User: The target is a bacterial plasmid stabilization protein: MPADKYQVRFLSIAEEDFTEIISFIAADNPTAAFAMANKIEKNLELLSENPNLGRIPREEEIRILGYRYLIVQNYLIFYTMEEKTIFVHRILHGARNYKTLL

The starting minibinder is: MSEEEKIEEVLEEIKENLKEALEEADEGDKEELAEVLVEAFKMFFKIFSKSGGINVKFFIKLQKILIELLAEVMEEVKEKKEQ

Predicted structure:
Amino acid sequence: MPADKYQVRFLSIAEEDFTEIISFIAADNPTAAFAMANKIEKNLELLSENPNLGRIPREEEIRILGYRYLIVQNYLIFYTMEEKTIFVHRILHGARNYKTLL
Amino acid sequence: MSEEEKIEEVLEEIKENLKEALEEADEGDKEELAEVLVEAFKMFFKIFSKSGGINVKFFIKLQKILIELLAEVMEEVKEKKEQ
Repeated sequence: MPADKYQVRFLSIAEEDFTEIISFIAADNPTAAFAMANKIEKNLELLSENPNLGRIPREEEIRILGYRYLIVQNYLIFYTMEEKTIFVHRILHGARNYKTLL
Repeated sequence: MSEEEKIEEVLEEIKENLKEALEEADEGDKEELAEVLVEAFKMFFKIFSKSGGINVKFFIKLQKILIELLAEVMEEVKEKKEQ
């Protein structure tokens, strides 16, 4: 592992979120799905180099739990940090009421 | 069997399953296809999962490979139907 990078891990439900998003796009347009997968990958790479890159939620209930999030197109990538590991909890469409899903 | 050989063997099985599903699915029903893809991809990732999941880089790499395989199969099925 690179000495100056955080490790990034998906929780199982975040893996499901990713798969559902990518499969939905791919059913219509595989090229667009590939581009989205690339975009998420690049954002997670940046995150591994700068774990505080994400925004802090306004909602106190979520903020005190340590969540931050990235915005990638119409999706929010919610994560927490523990030691040198970033845990991706959910990848959700920005229009959803994500407070009930965290 | 090496990790790469195991991955390639599983991908070939997935390719055959995707081809079968696409040939049987109603044309233009993208929601039905998306559900089939979700189930197929979940099954694929279970093979490589252990307690705690898999590494994110490996996970996304596999997703990109599956997307390319899907695009290839979709083109093959489309060409067959246009004959």

Where do they meet?

Advisor: Binder helix 2 lies along target T19, S23, F24, A27 and D28. Binder helix 3 runs from the target strand at V8 to F10, across F18 and I22, to the target helix bearing P30, F34, N38 and E41. Every structure and binding outcome here is computed, and none is measured.

User: Does L70G make a better binder than the starting design?

Advisor: No, it is predicted to be a far poorer one. Binder L70, in helix 3, rests against target A26, and with glycine no reliable binding pose emerges. Glycine removes the side chain and loosens the backbone, so it may destabilize the helix itself.

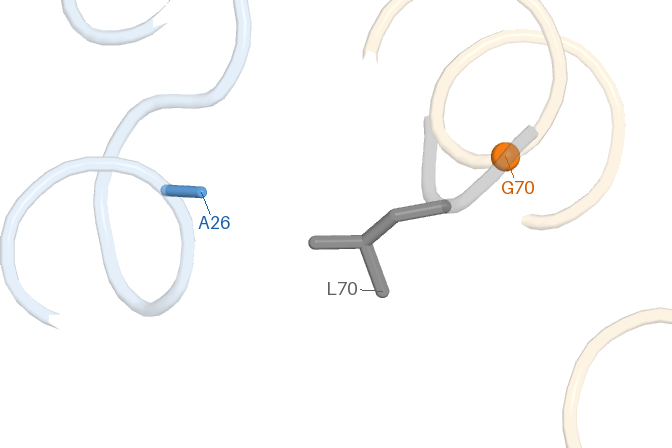
L70G beside target A26, with the old side chain in gray, the new in orange and the target in blue. The close-ups each come from a single predicted structure, whose polar contacts are dashed; the discussion ignores those that don't recur across predictions.

User: Say whether K64Y raises binding.

Advisor: It doesn't; it lowers predicted binding sharply. Binder K64, in helix 3, lies against target F34, A37 and N38, hydrogen bonds to N38 and forms a salt bridge with E41. The candidate cannot be placed with confidence, plausibly because tyrosine lacks lysine's charge and flexibility.

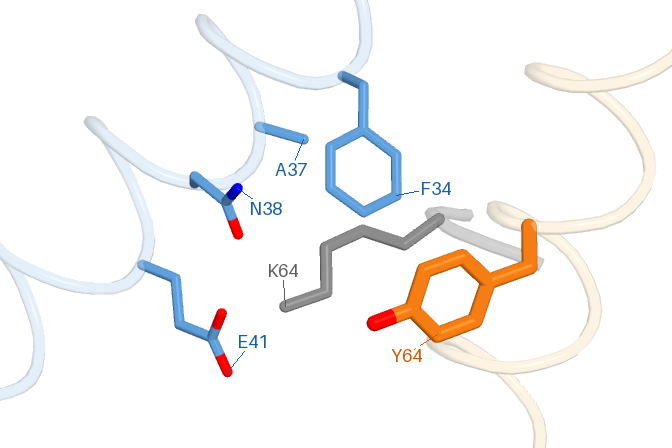
K64Y laid onto the earlier pose, with target F34, A37, N38 and E41.

User: Is binding worse or better with K64E+E68K?

Advisor: Far worse, by prediction. These swaps exchange charges along helix 3, where binder K64 pairs with target E41 and binder E68 touches target F34. The new pose is uncertain. Repulsion between E64 and target E41 is plausible, though neither swap is isolated.

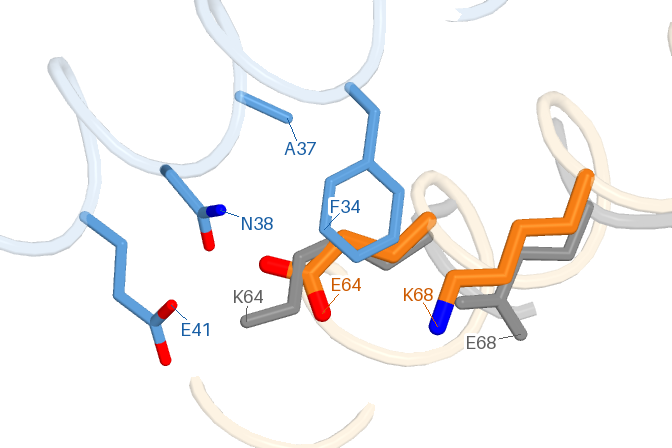
K64E+E68K laid onto the earlier pose, near target F34, N38 and E41.

User: Is it true that F41L+F45L would leave binding unaffected?

Advisor: No, predicted binding drops steeply. In helix 2, binder F41 sits against target T19, while binder F45 has no consistent target contact. Both leucines only graze T19. The rings may supply reach or support the binder's fold.

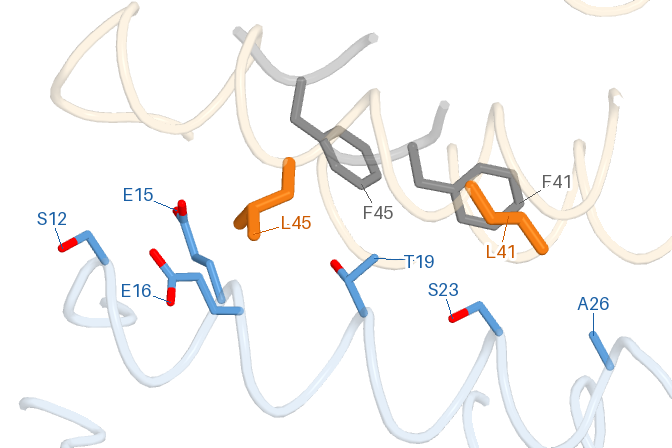
F41L+F45L, with target E15, E16, T19 and S23.

User: Gain, loss or no change from F59E?

Advisor: A large predicted loss. Binder F59, in helix 3, nestles among target F10, E15 and F18, and glutamate leaves no dependable pose. A negative charge probably fits badly between aromatic rings and beside another acid.

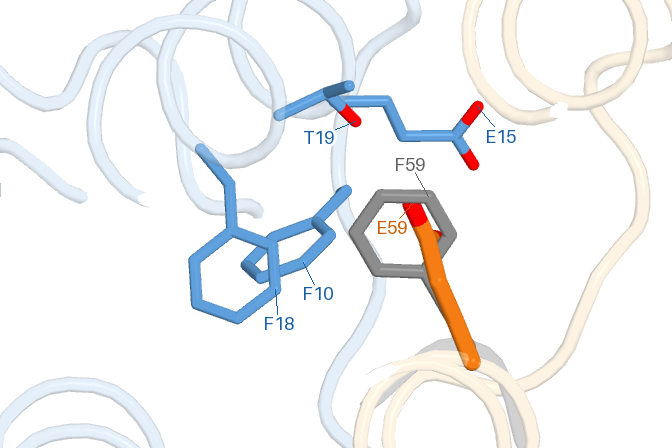
F59E among target F10, E15, F18 and T19.

User: Is the F59Y candidate a better binder than the current lead?

Advisor: No, it is predicted to be poorer. Tyrosine keeps the packing with target F10, E15 and F18 and adds hydrogen bonds to the E15 backbone and T19, while binder K30 stops packing against target A27. The new bonds may not repay the cost of stripping water from the hydroxyl.

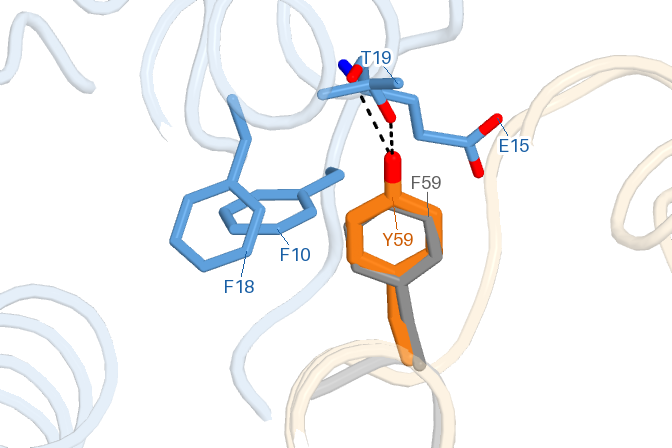
F59Y among target F10, E15, F18 and T19.

User: Say whether M1P raises binding.

Advisor: It does, in the prediction. Neither methionine nor proline at the binder's N-terminus holds a steady contact with the target, so the contacts don't explain the gain. M1P is carried forward in the current lead.

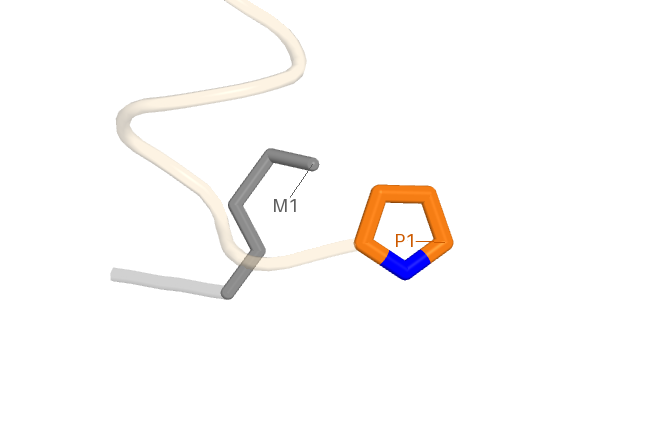
M1P, with the old binder laid onto the new pose and no target residue close enough to draw.

User: Is binding worse or better with V38F?

Advisor: Much worse, as modelled. In the current lead, binder V38 in helix 2 meets target T19. Phenylalanine gives no trustworthy pose, perhaps because the ring is hard to accommodate among its present neighbours.

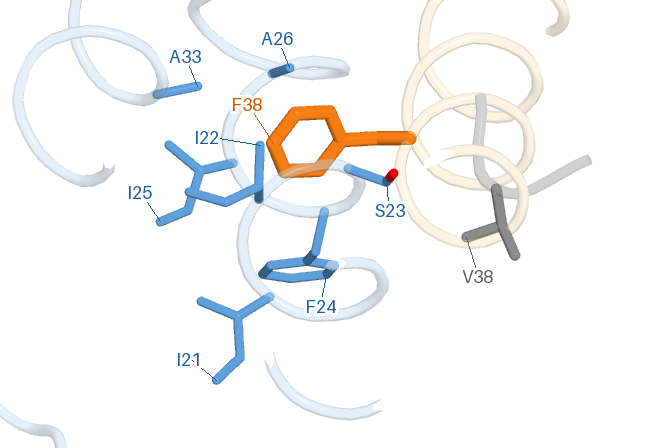
V38F laid onto the earlier pose, near target I22, S23, F24 and A26.

User: Would L33F+M74L leave binding unaffected?

Advisor: No, it is expected to fall a long way. Binder F33 in helix 2 keeps leucine's contact with target A27, but L74 in helix 3 only brushes target P30, where methionine fits closely. Binder K30 and V38 lose their packing with target A27 and T19, although binder K42 gains a salt bridge to target E20. Either swap could be responsible.

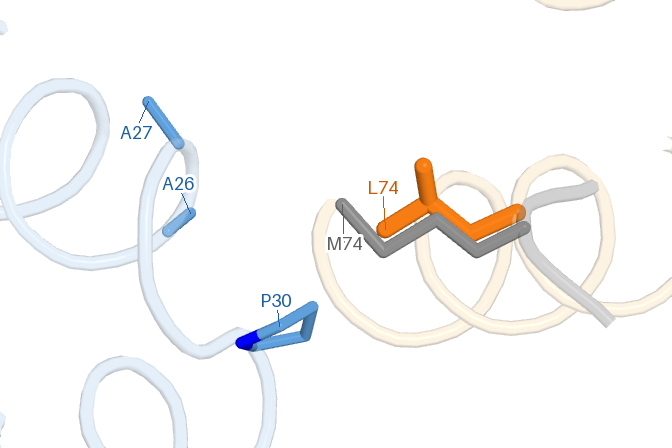
M74L, with target A26, A27 and P30.

User: Gain, loss or no change from K30E+K64F?

Advisor: A heavy computed loss. Binder K30, in helix 2, touches target A27 and D28, whereas E30 disengages. Binder F64 lies against target F34 and A37 but forfeits the bonds to N38 and E41, and binder L37 and V38 also lose contacts. Both swaps remove a positive charge near a target acid, so both may contribute.

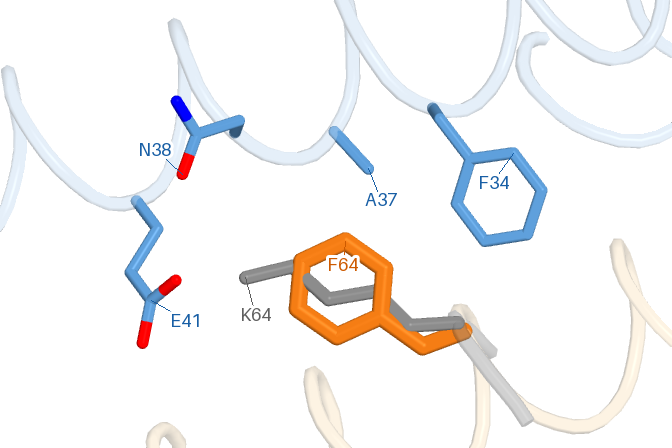
K64F, with target F34, A37, N38 and E41.

User: Does L37H make a better binder than the current lead?

Advisor: No, a far poorer one is predicted. Binder L37, in helix 2, spans target S23, A26 and A27, while histidine keeps only S23. Binder V38 also leaves target T19, and binder L70 leaves target P30. The alanine patch seems to prefer an aliphatic side chain to a polar ring.

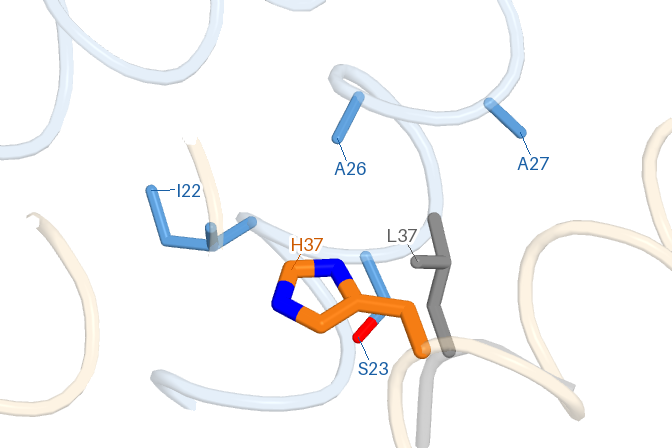
L37H, with target I22, S23, A26 and A27.

User: Say whether L33Q+V38D raises binding.

Advisor: It doesn't; it lowers modelled binding. Binder L33 and V38 sit against target A27 and T19 respectively. Q33 only skims A27, and D38 hardly reaches target T19, E20 and S23, while binder K30 and L70 lose some packing too. Lost hydrophobic surface, or an acid near E20, could explain it.

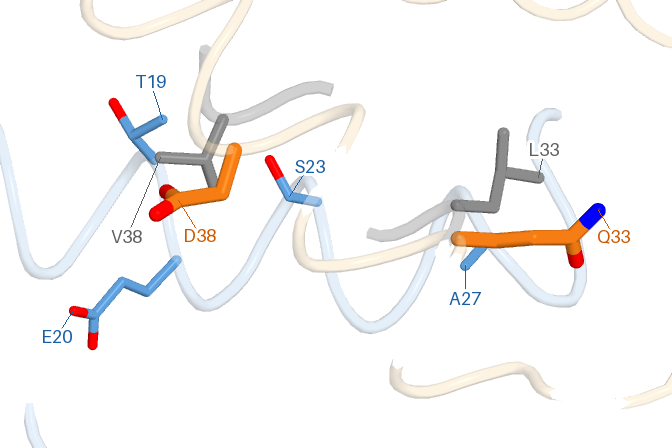
L33Q+V38D, with target T19, E20, S23 and A27.

User: Is binding worse or better with F59Y, now that M1P is present?

Advisor: Far worse, by prediction. Tyrosine again retains phenylalanine's packing and adds hydrogen bonds to target T19 and the E15 backbone. The repeat suggests that this pocket disfavors a polar group even when it finds partners.

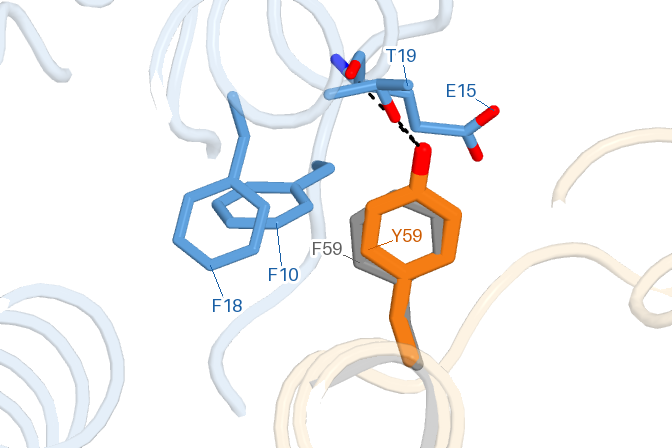
F59Y beside target F10, E15, F18 and T19.

User: Is it true that L37I+V38F would leave binding unaffected?

Advisor: No, predicted binding rises, and both swaps join the current lead. Binder I37 covers target S23, A26 and A27 as leucine does. Binder F38 keeps valine's contact with target T19, extends to E20 and makes a backbone hydrogen bond to S23. The gain comes despite binder K30 losing target A27 and binder L70 losing target A26 and P30. Since V38F alone fares so badly, isoleucine may make room for the ring, though no candidate has L37I alone.

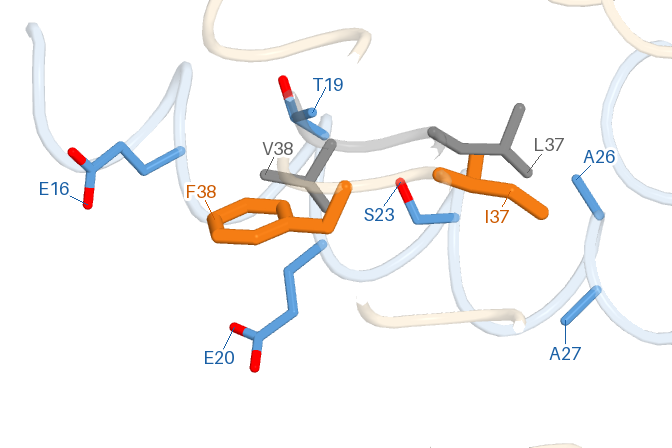
L37I+V38F, with target T19, E20, S23, A26 and A27.

User: Gain, loss or no change from Q63I?

Advisor: Essentially no predicted change, so the current lead keeps Q63. This helix 3 glutamine touches target F18 and hydrogen bonds to T19. Isoleucine gives up the bond but touches target I22 as well as F18, apparently an even trade.

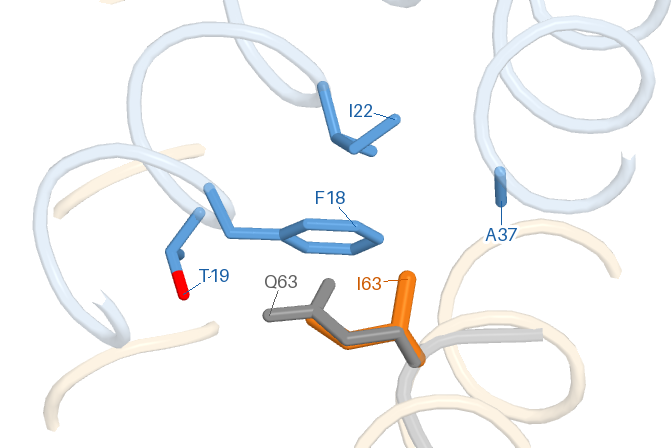
Q63I, with target F18, T19, I22 and A37.

User: Is V56T+Q63I a better binder than the current lead?

Advisor: No, it is modelled as poorer. Binder V56, in helix 3, lies on target V8 and F10, and threonine keeps both while hydrogen bonding to their backbone. Binder I63 trades its hydrogen bond for packing across target F18, T19 and I22, and binder A34 gains target F24. With Q63I neutral alone, V56T is the likelier cause.

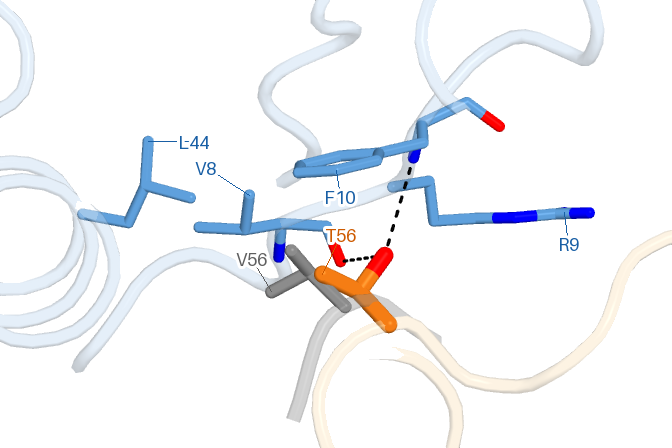
V56T, with target V8, R9, F10 and L44.

User: Say whether F59L+A71M raises binding.

Advisor: It doesn't; expected binding falls. Binder L59 retains target F10, E15 and F18, and M71, further along helix 3, adds target T31 to alanine's contact with P30. Leucine may fill the aromatic pocket less well, but the two effects can't be separated.

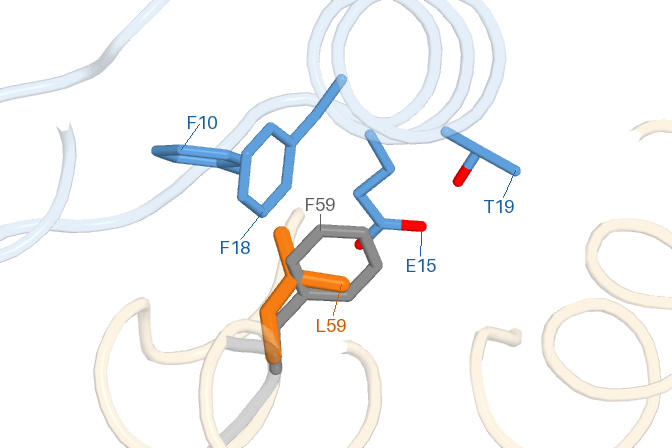
F59L among target F10, E15, F18 and T19.

User: Is binding worse or better with V56T alone?

Advisor: Much worse, as computed. Threonine touches target F10 and bonds to its backbone but loses valine's contact with V8. Helix 2 contacts also shift: binder I37 loses target S23 and A27, binder F38 moves from target T19 to S23 and A26, and binder K42 reaches S23. A hydroxyl in place of a methyl may unsettle how the binder sits.

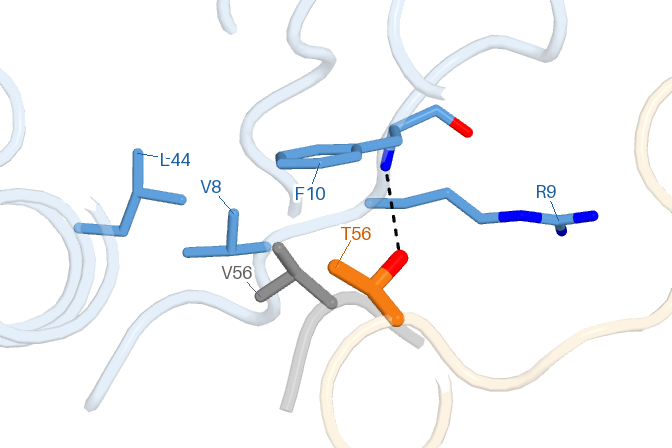
V56T beside target V8, R9, F10 and L44.

User: Would L22F+V56T leave binding unaffected?

Advisor: No, a large drop is predicted. Binder position 22, in helix 1, has no stable target contact with either side chain. Binder T56 keeps target V8 and F10, bonds to their backbone and adds R9. Every candidate with T56 falls behind, which suggests that this spot prefers a nonpolar residue.

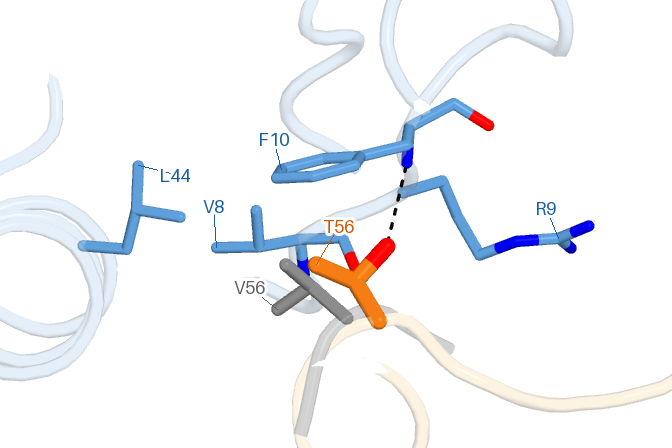
V56T near target V8, R9, F10 and L44.

User: Which design is best overall?

Advisor: The one carrying M1P+L37I+V38F, which has a confidently modelled interface and is predicted to bind far better than the start: PSEEEKIEEVLEEIKENLKEALEEADEGDKEELAEVIFEAFKMFFKIFSKSGGINVKFFIKLQKILIELLAEVMEEVKEKKEQ

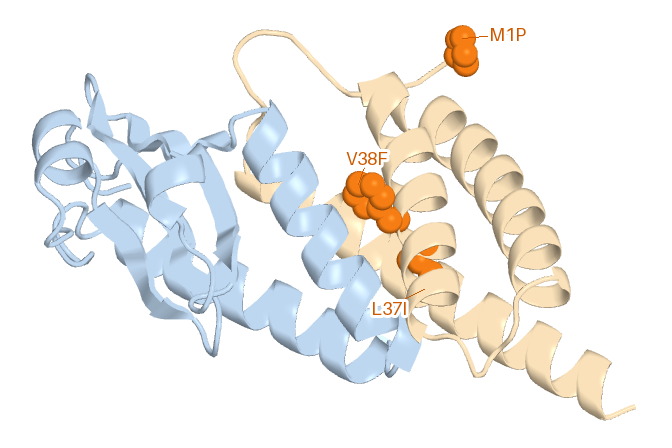
The whole final complex, with the target in pale blue, the binder in pale orange and side chains that differ from the start as orange spheres.

User: What does this target want from a binder?

Advisor: On binder helix 3, the predictions favor nonpolar V56 against the target strand, F59 among target F10, E15 and F18, and a long, positive K64 reaching target N38 and E41. Position 63 accepts glutamine or isoleucine. Leucine is favored over glycine at 70, perhaps for the fold's sake.

On helix 2, they favor aliphatic I37 over target S23, A26 and A27, together with aromatic F38 over target T19 and E20. Keeping binder K30 near target D28, M74 on target P30, and the F41 and F45 rings looks prudent, though that evidence comes from paired swaps. Proline at position 1 is favored for no evident interface reason.

The predictions disfavor polar swaps at 37, 56 and 59, removing the positive charge at 64, and F38 without I37. Extra hydrogen bonds at 56 and 59 come with weaker predicted binding, so nonpolar packing appears to be the better choice there.